Single changes in a minibinder against ParB

The surface that the binder covered on ParB, a chromosome partitioning protein from Halobacteriovorax sp. JY17, was mostly helical. It ran along a helix near the start of the target chain, where nonpolar side chains alternated with polar ones, and continued onto neighboring helices and loops bearing lysines, arginine and aromatic rings.

Target sequence, possibly one domain of the protein: MTYHQKNDKIREISLFMLSKAMGNKKEHTHSIGLNGKKYTWVVKTIWELSKDLEPFDFKVSNFSGFNEDCWFGDRFKPTINKVLEHYQKIQNANFDFPIILGEDGRIMDGIHRICKAHLEGKKTIKAVQFIKDPGPDSIEDL

Starting binder, 70 residues with two helices: NTFKSSSQKQIKQVKKTHKYLKKEYIKLVKEVKKNPKNKKELEELIKELKELIEVVTKILKELIEEEQRS

Backbone model:
């Protein structure tokens, strides 16, 4: 095998491994339902738009969603594996990233960080809040 | 730790690709140091492999950051 043939093989193997790892990756989104429509934001865009917002201390006890169904709704069943995926995300959550609130105080990103803080007995975590929500990335009928 | 989320499986697989590429890069650097007849050809291949490693490194960093921001 020539060096060019070997390098082509290395590239082929690497691209196959990456394609397998990334092939079904779903974009992380935040959605709300309002007036018969579903408004959806891409969370990565929300991270970029929130970079210049001033951090503040958010009281974990102010989160109203501990007794709400934030993750499953009617679309997903709370199977053991789905619950374990959320548990893993809670364990891996990193408090160096502020949670992100919409203009109305809803959590747009950071529920797993709030859950981790709650389990650890932390009273506050860092947050940022939009003064005005960014425009959604998509709107669809419910 | 037997359970891995879908994102943890992705990170693990990309880490394997990154490690594989680094091993192959090191092999090519060692071959260039032997002053082979086709040294310039090998240096070009090393440059291409380094660029691929940089792409995979960026993907890995983005996946880890996404996991940490969950």
């Amino acid at each position: 095998m020539t060096y060019h043939q070997k390098n082509d093989k290395i590239r082929e193997i690497s691209l196959f491994m990456l394609s397998k790892a990334m092939g079904n990756k779903k974009e992380h989104t935040h959605s709300i339902g309002l007036n018969g429509k579903k408004y959806t934001w891409v969370v990565k865009t929300i991270w970029e738009l929130s970079k210049d917002l001033e951090p503040f201390d958010f009281k974990v006890s102010n989160f109203s969603g501990f007794n709400e169904d934030c993750w499953f709704g009617d679309r997903f069943k709370p199977t053991i594996n789905k619950v374990l995926e959320h548990y893993q995300k809670i364990q891996n959550a990193n408090f160096d990233f502020p949670i992100i609130l919409g203009e109305d105080g809803r959590i747009m990103d950071g529920i797993h960080r709030i859950c981790k803080a709650h389990l650890e007995g932390k009273k506050t975590i860092k947050a940022v809040q939009f003064i005005k929500d960014p425009g959604p990335d998509s709107i669809e009928d419910l | 730790n037997t359970f891995k989320s879908s994102s943890q499986k992705q990170i693990k697989q990309v880490k394997k690709t990154h490690k594989y590429l680094k091993k192959e890069y090191i092999k090519l650097v060692k071959e260039v140091k032997k002053n082979p007849k086709n040294k310039k050809e090998l240096e070009e291949l090393i440059k291409e492999l380094k660029e691929l490693i940089e792409v995979v490194t960026k993907i890995l960093k983005e996946l880890i950051e996404e996991e940490q921001r969950s």

All structures and shifts in binding described here were computed, and none was measured. Each mutant was made from the best design so far, the incumbent, and compared with it.

The first mutant, Q10→R in the binder's first helix, was predicted to bind far more tightly. The glutamine had hydrogen bonded to the backbone of target A21 and rested against K25. Arginine kept both contacts, lay against target A21 and M22, and added a hydrogen bond to N24. Its longer chain probably let it cover nonpolar surface while its tip reached polar partners. This mutant became the incumbent.

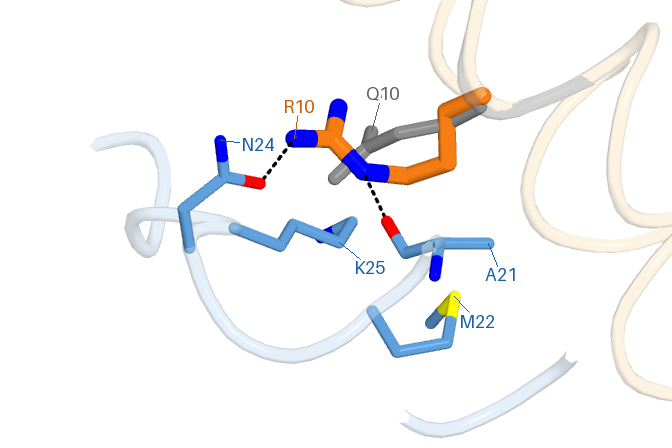
Q10→R beside target A21, M22, N24 and K25, with the old side chain gray, the new one orange and target residues blue. These views use one predicted model apiece and draw its polar contacts as dashes; the text counts only contacts that most of the models share.

E24→D, farther along that helix, was predicted to impair binding severely. Glutamate had lain against target I10, whereas aspartate, one carbon shorter, only grazed N7. Binder T17, Y20 and L45 also lost contacts with target L18, I10 and Y3, respectively. The charge was the same, so the loss of reach seemed the likelier cause. E24 stayed.

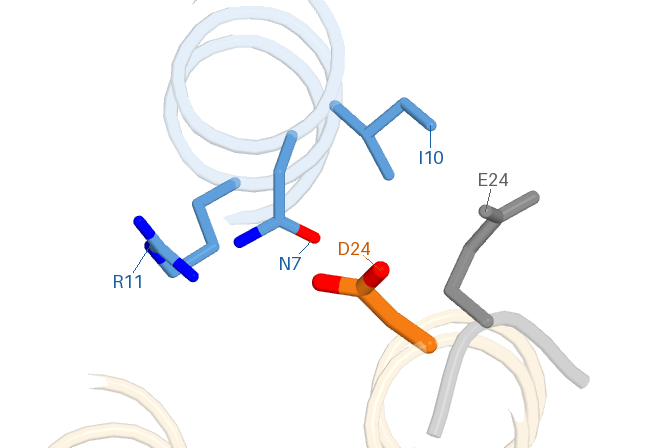
E24→D with target N7, I10 and R11.

For S5→Q, in the binder's opening loop, predicted binding was essentially unchanged. Serine had touched target E85 and Q88, while glutamine merely brushed N24, and binder F3 left target L84, E85 and Q88. New contacts from binder S6, E67 and S70 may have compensated. The change was not kept.

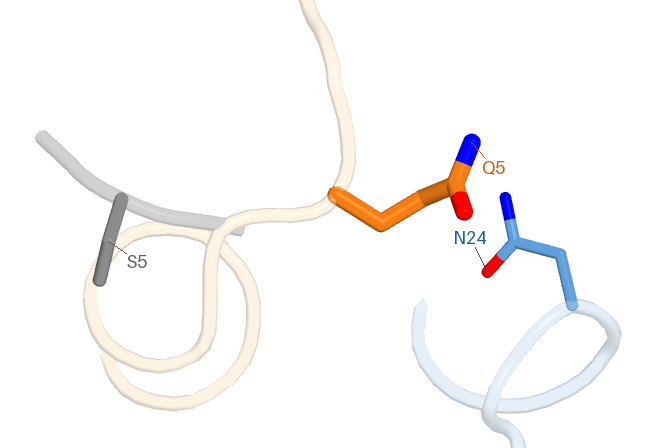
S5→Q near target N24, with the old binder laid onto the new pose.

Q8→V, early in the first helix, was expected to help. Glutamine had only skimmed target Q88 and N92, but valine settled against Q88, plausibly because a compact nonpolar group suited the carbon stretch of that side chain. Binder E67 also gained a salt bridge to target K89, and S70 met H112. The change joined R10 in the incumbent.

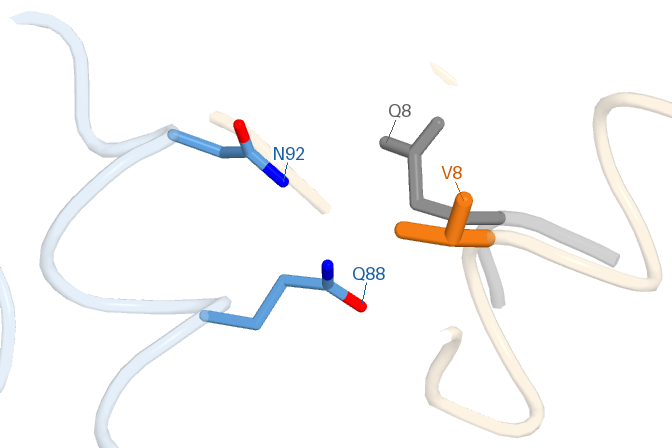
Q8→V with target Q88 and N92.

Predicted binding held steady with K4→L in the opening loop. Neither side chain made more than glancing contact with target Q88, so leucine apparently had little to bury. Among the shifts elsewhere, target K44 lost its salt bridge to binder E62 and gained contact with E66. K4 remained.

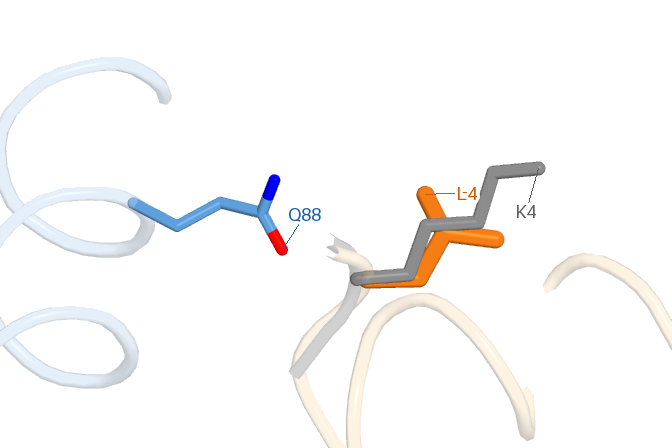
K4→L near target Q88.

E24→D, now made on the incumbent carrying V8, was again predicted to diminish binding greatly. This time aspartate still touched target I10, but binder T17 lost target M17 and L18, and Y20 lost I13, despite gains elsewhere. Touching I10 was evidently not enough, and the shorter side chain may have altered how the whole helix sat. It was discarded.

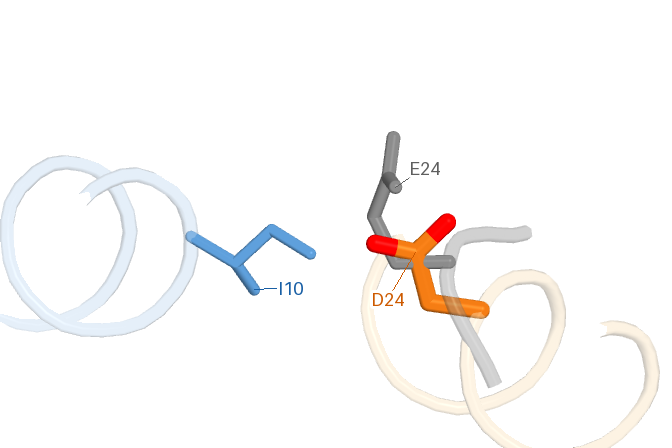
E24→D with target I10.

L49→I, in the second helix, made no real difference to predicted binding. Leucine had scarcely reached target I10, while isoleucine lay against both N7 and I10. Binder E41 lost contact with target H4, which perhaps offset the gain. The incumbent stood.

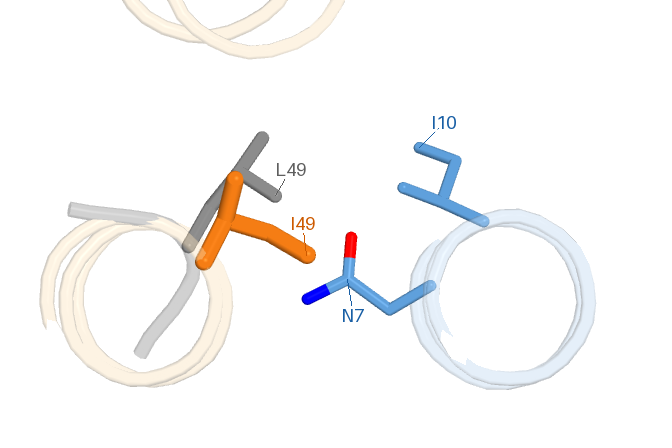
L49→I with target N7 and I10.

The E24→F mutant was predicted to bind more weakly. The ring touched target K6 and N7 as well as glutamate's partner I10, and other binder residues gained contacts, yet T17 again lost target M17 and L18. Together with the aspartate mutants, this suggested that glutamate's length and flexibility fitted the site better than either a shorter acid or a bulky ring. E24 was retained.

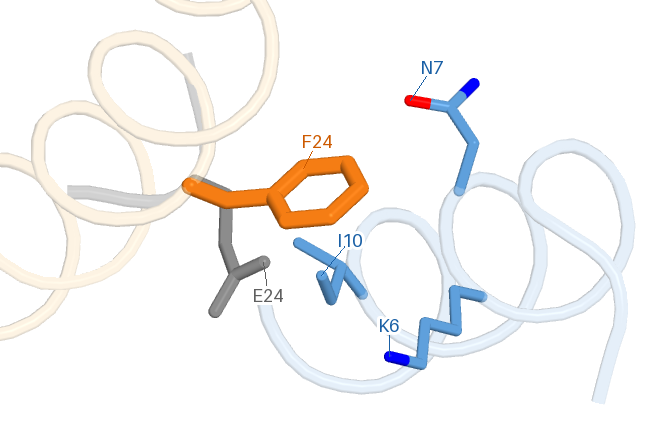
E24→F with target K6, N7 and I10.

E62→V, in the second helix, was expected to hurt. Glutamate had formed a salt bridge with target K44, which the short, uncharged valine hardly reached. Losing that pairing was a likely cause, although the bridge had also vanished in K4→L without a penalty. Valine's poorer fit to helices may have contributed. The change was dropped.

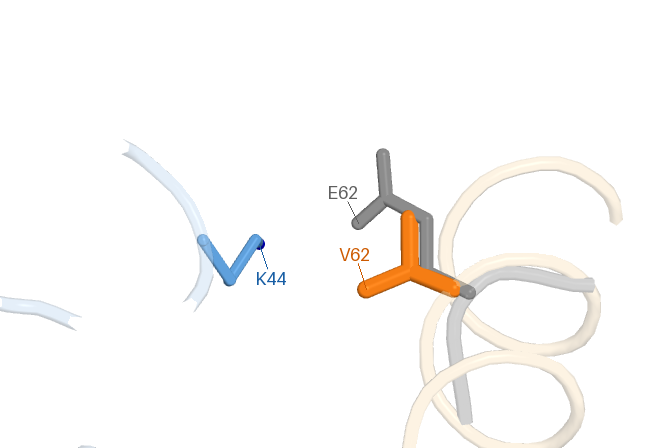
E62→V with target K44.

Y20→I, in the first helix, was predicted to impair binding. Tyrosine had spanned target I10 and I13, whereas isoleucine touched M17 instead. Binder T17 lost target M17 and L18, and new contacts elsewhere did not make up the difference. The broad ring probably covered the two target isoleucines in a way that a smaller branched group could not, and it stayed.

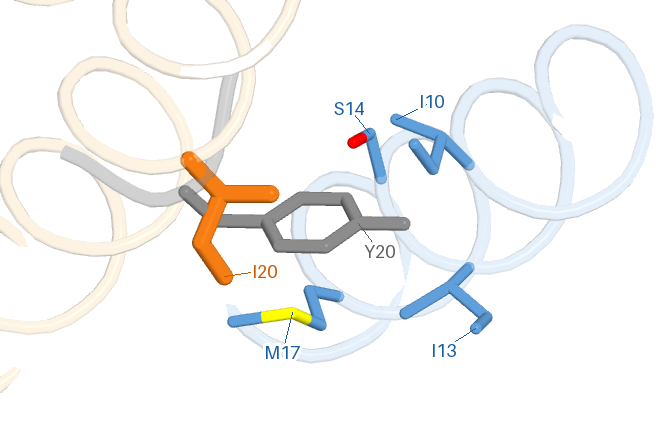
Y20→I with target I10, I13, S14 and M17.

With L52→V, in the second helix, the binder was predicted to bind far more weakly. Leucine had made only faint contact with target R11 and S14, and valine kept a faint contact with R11. So small a difference did not explain so large an effect, though leucine may have helped support the binder's own helices. L52 remained.

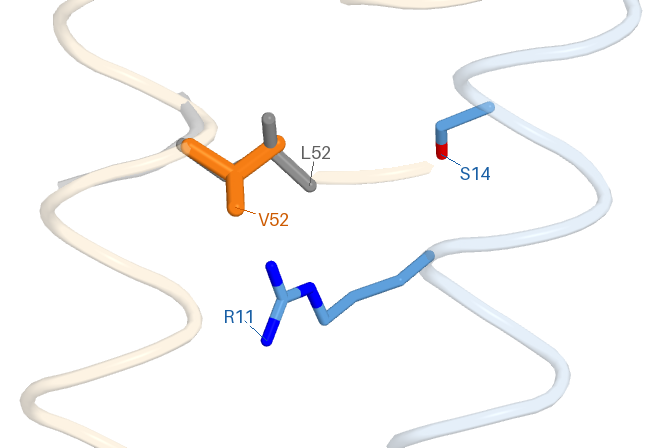
L52→V with target R11 and S14.

S7→A, near the start of the first helix, was predicted to be neutral. Serine had hydrogen bonded to target K89, and alanine, lacking the hydroxyl, only brushed it. The bond seemed to be worth little, as is common where water competes for polar groups. Serine was kept.

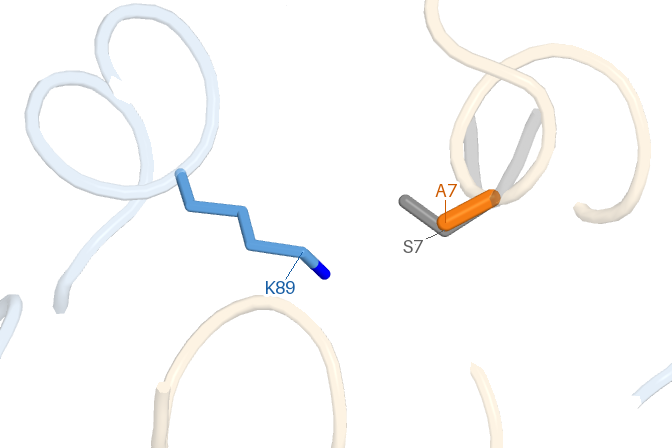
S7→A with target K89.

N35→S, in the loop between the binder's helices, was predicted to boost binding. Asparagine had no consistent target contact, serine just grazed target Y3, and binder F3 lost target N81. These contacts did not account for the gain, which might have come from the shape of the loop. The mutant became the incumbent, carrying V8, R10 and S35.

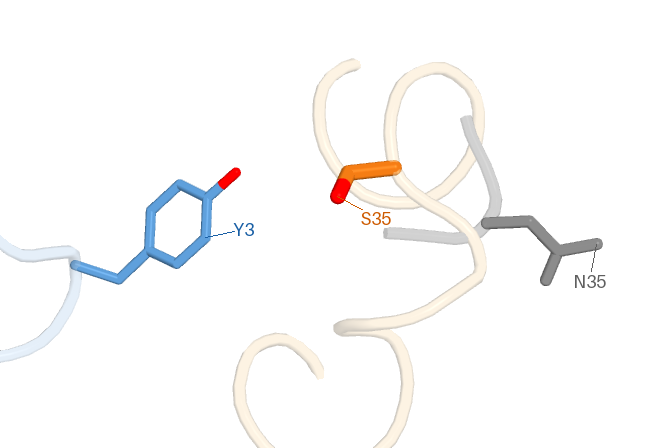
N35→S near target Y3.

E31→V, late in the first helix, was expected neither to help nor to hurt. Glutamate had both touched and hydrogen bonded to target Y3, and valine kept only the touch. Binder N38 lost target Y3 while L49 gained N7. The hydrogen bond appeared dispensable, but the change was not adopted.

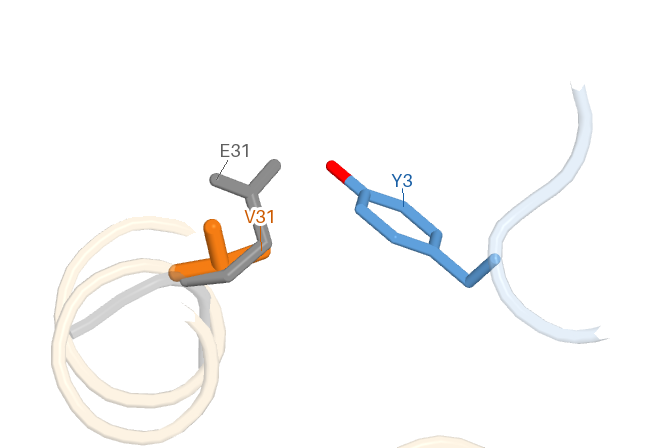
E31→V with target Y3.

S7→E was predicted to diminish binding. Glutamate replaced serine's hydrogen bond to target K89 with a salt bridge, while binder E67 lost its own bridge to that lysine. Since alanine had been tolerated here, the trouble probably lay in a second acid competing for the same partner. S7 stayed.

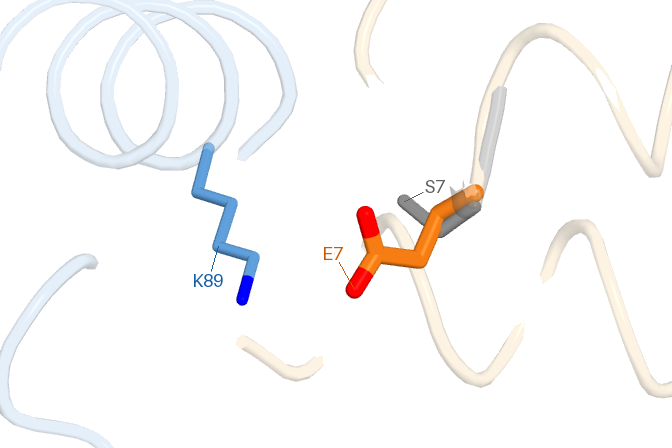
S7→E with target K89.

L21→M, in the middle of the first helix, left predicted binding about where it was. Both side chains rested against target S14, suggesting that either nonpolar chain could fill the space. Binder T17 lost target L18, and L45 and Q68 each lost a hydrogen bond, at no evident cost. L21 was retained.

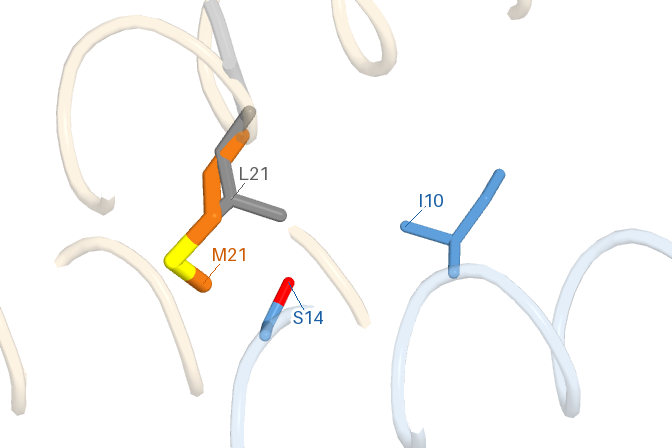
L21→M with target I10 and S14.

The best design overall carried Q8→V/Q10→R/N35→S. It was predicted to bind far more tightly than the starting binder, and its interface was modelled with confidence.

Final sequence: NTFKSSSVKRIKQVKKTHKYLKKEYIKLVKEVKKSPKNKKELEELIKELKELIEVVTKILKELIEEEQRS

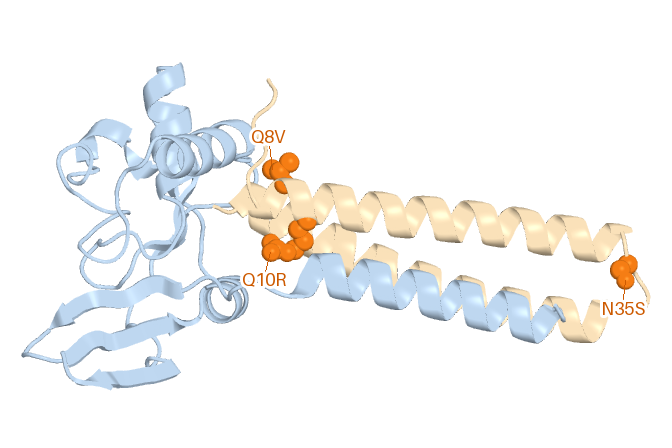
The final complex, with the target pale blue, the binder pale orange and the side chains that differ from the start as orange spheres.

Against this target, the predictions favored a long side chain with a hydrogen-bonding tip at binder position 10, where arginine engaged the target from A21 to K25, and a compact nonpolar one at position 8 against target Q88. Along the target's first helix, they favored an aromatic ring at binder position 20 over I10 and I13, with glutamate at 24 beside I10. They also preferred leucine at 52, glutamate at 62 near target K44, and serine at 35, though the reasons were less certain.

The rest of the modelled interface rested on positions that were never varied. Binder V14, T17, L42, L45, V56, I59 and L63 lined the target from Y3 to K25, and F3 lay against target L84, E85 and Q88. In the binder's tail, E66 and E67 paired with target K25 and K89, while Q68 and R69 touched F97.

Binder positions 4, 5, 21, 31 and 49 tolerated the substitutions tried, as did position 7 with alanine. The predictions argued against shortening or enlarging E24, trading Y20, L52 or E62 for a smaller branched residue, and placing a second acid beside target K89. An added contact was not reliably favored, especially when established ones were lost along with it.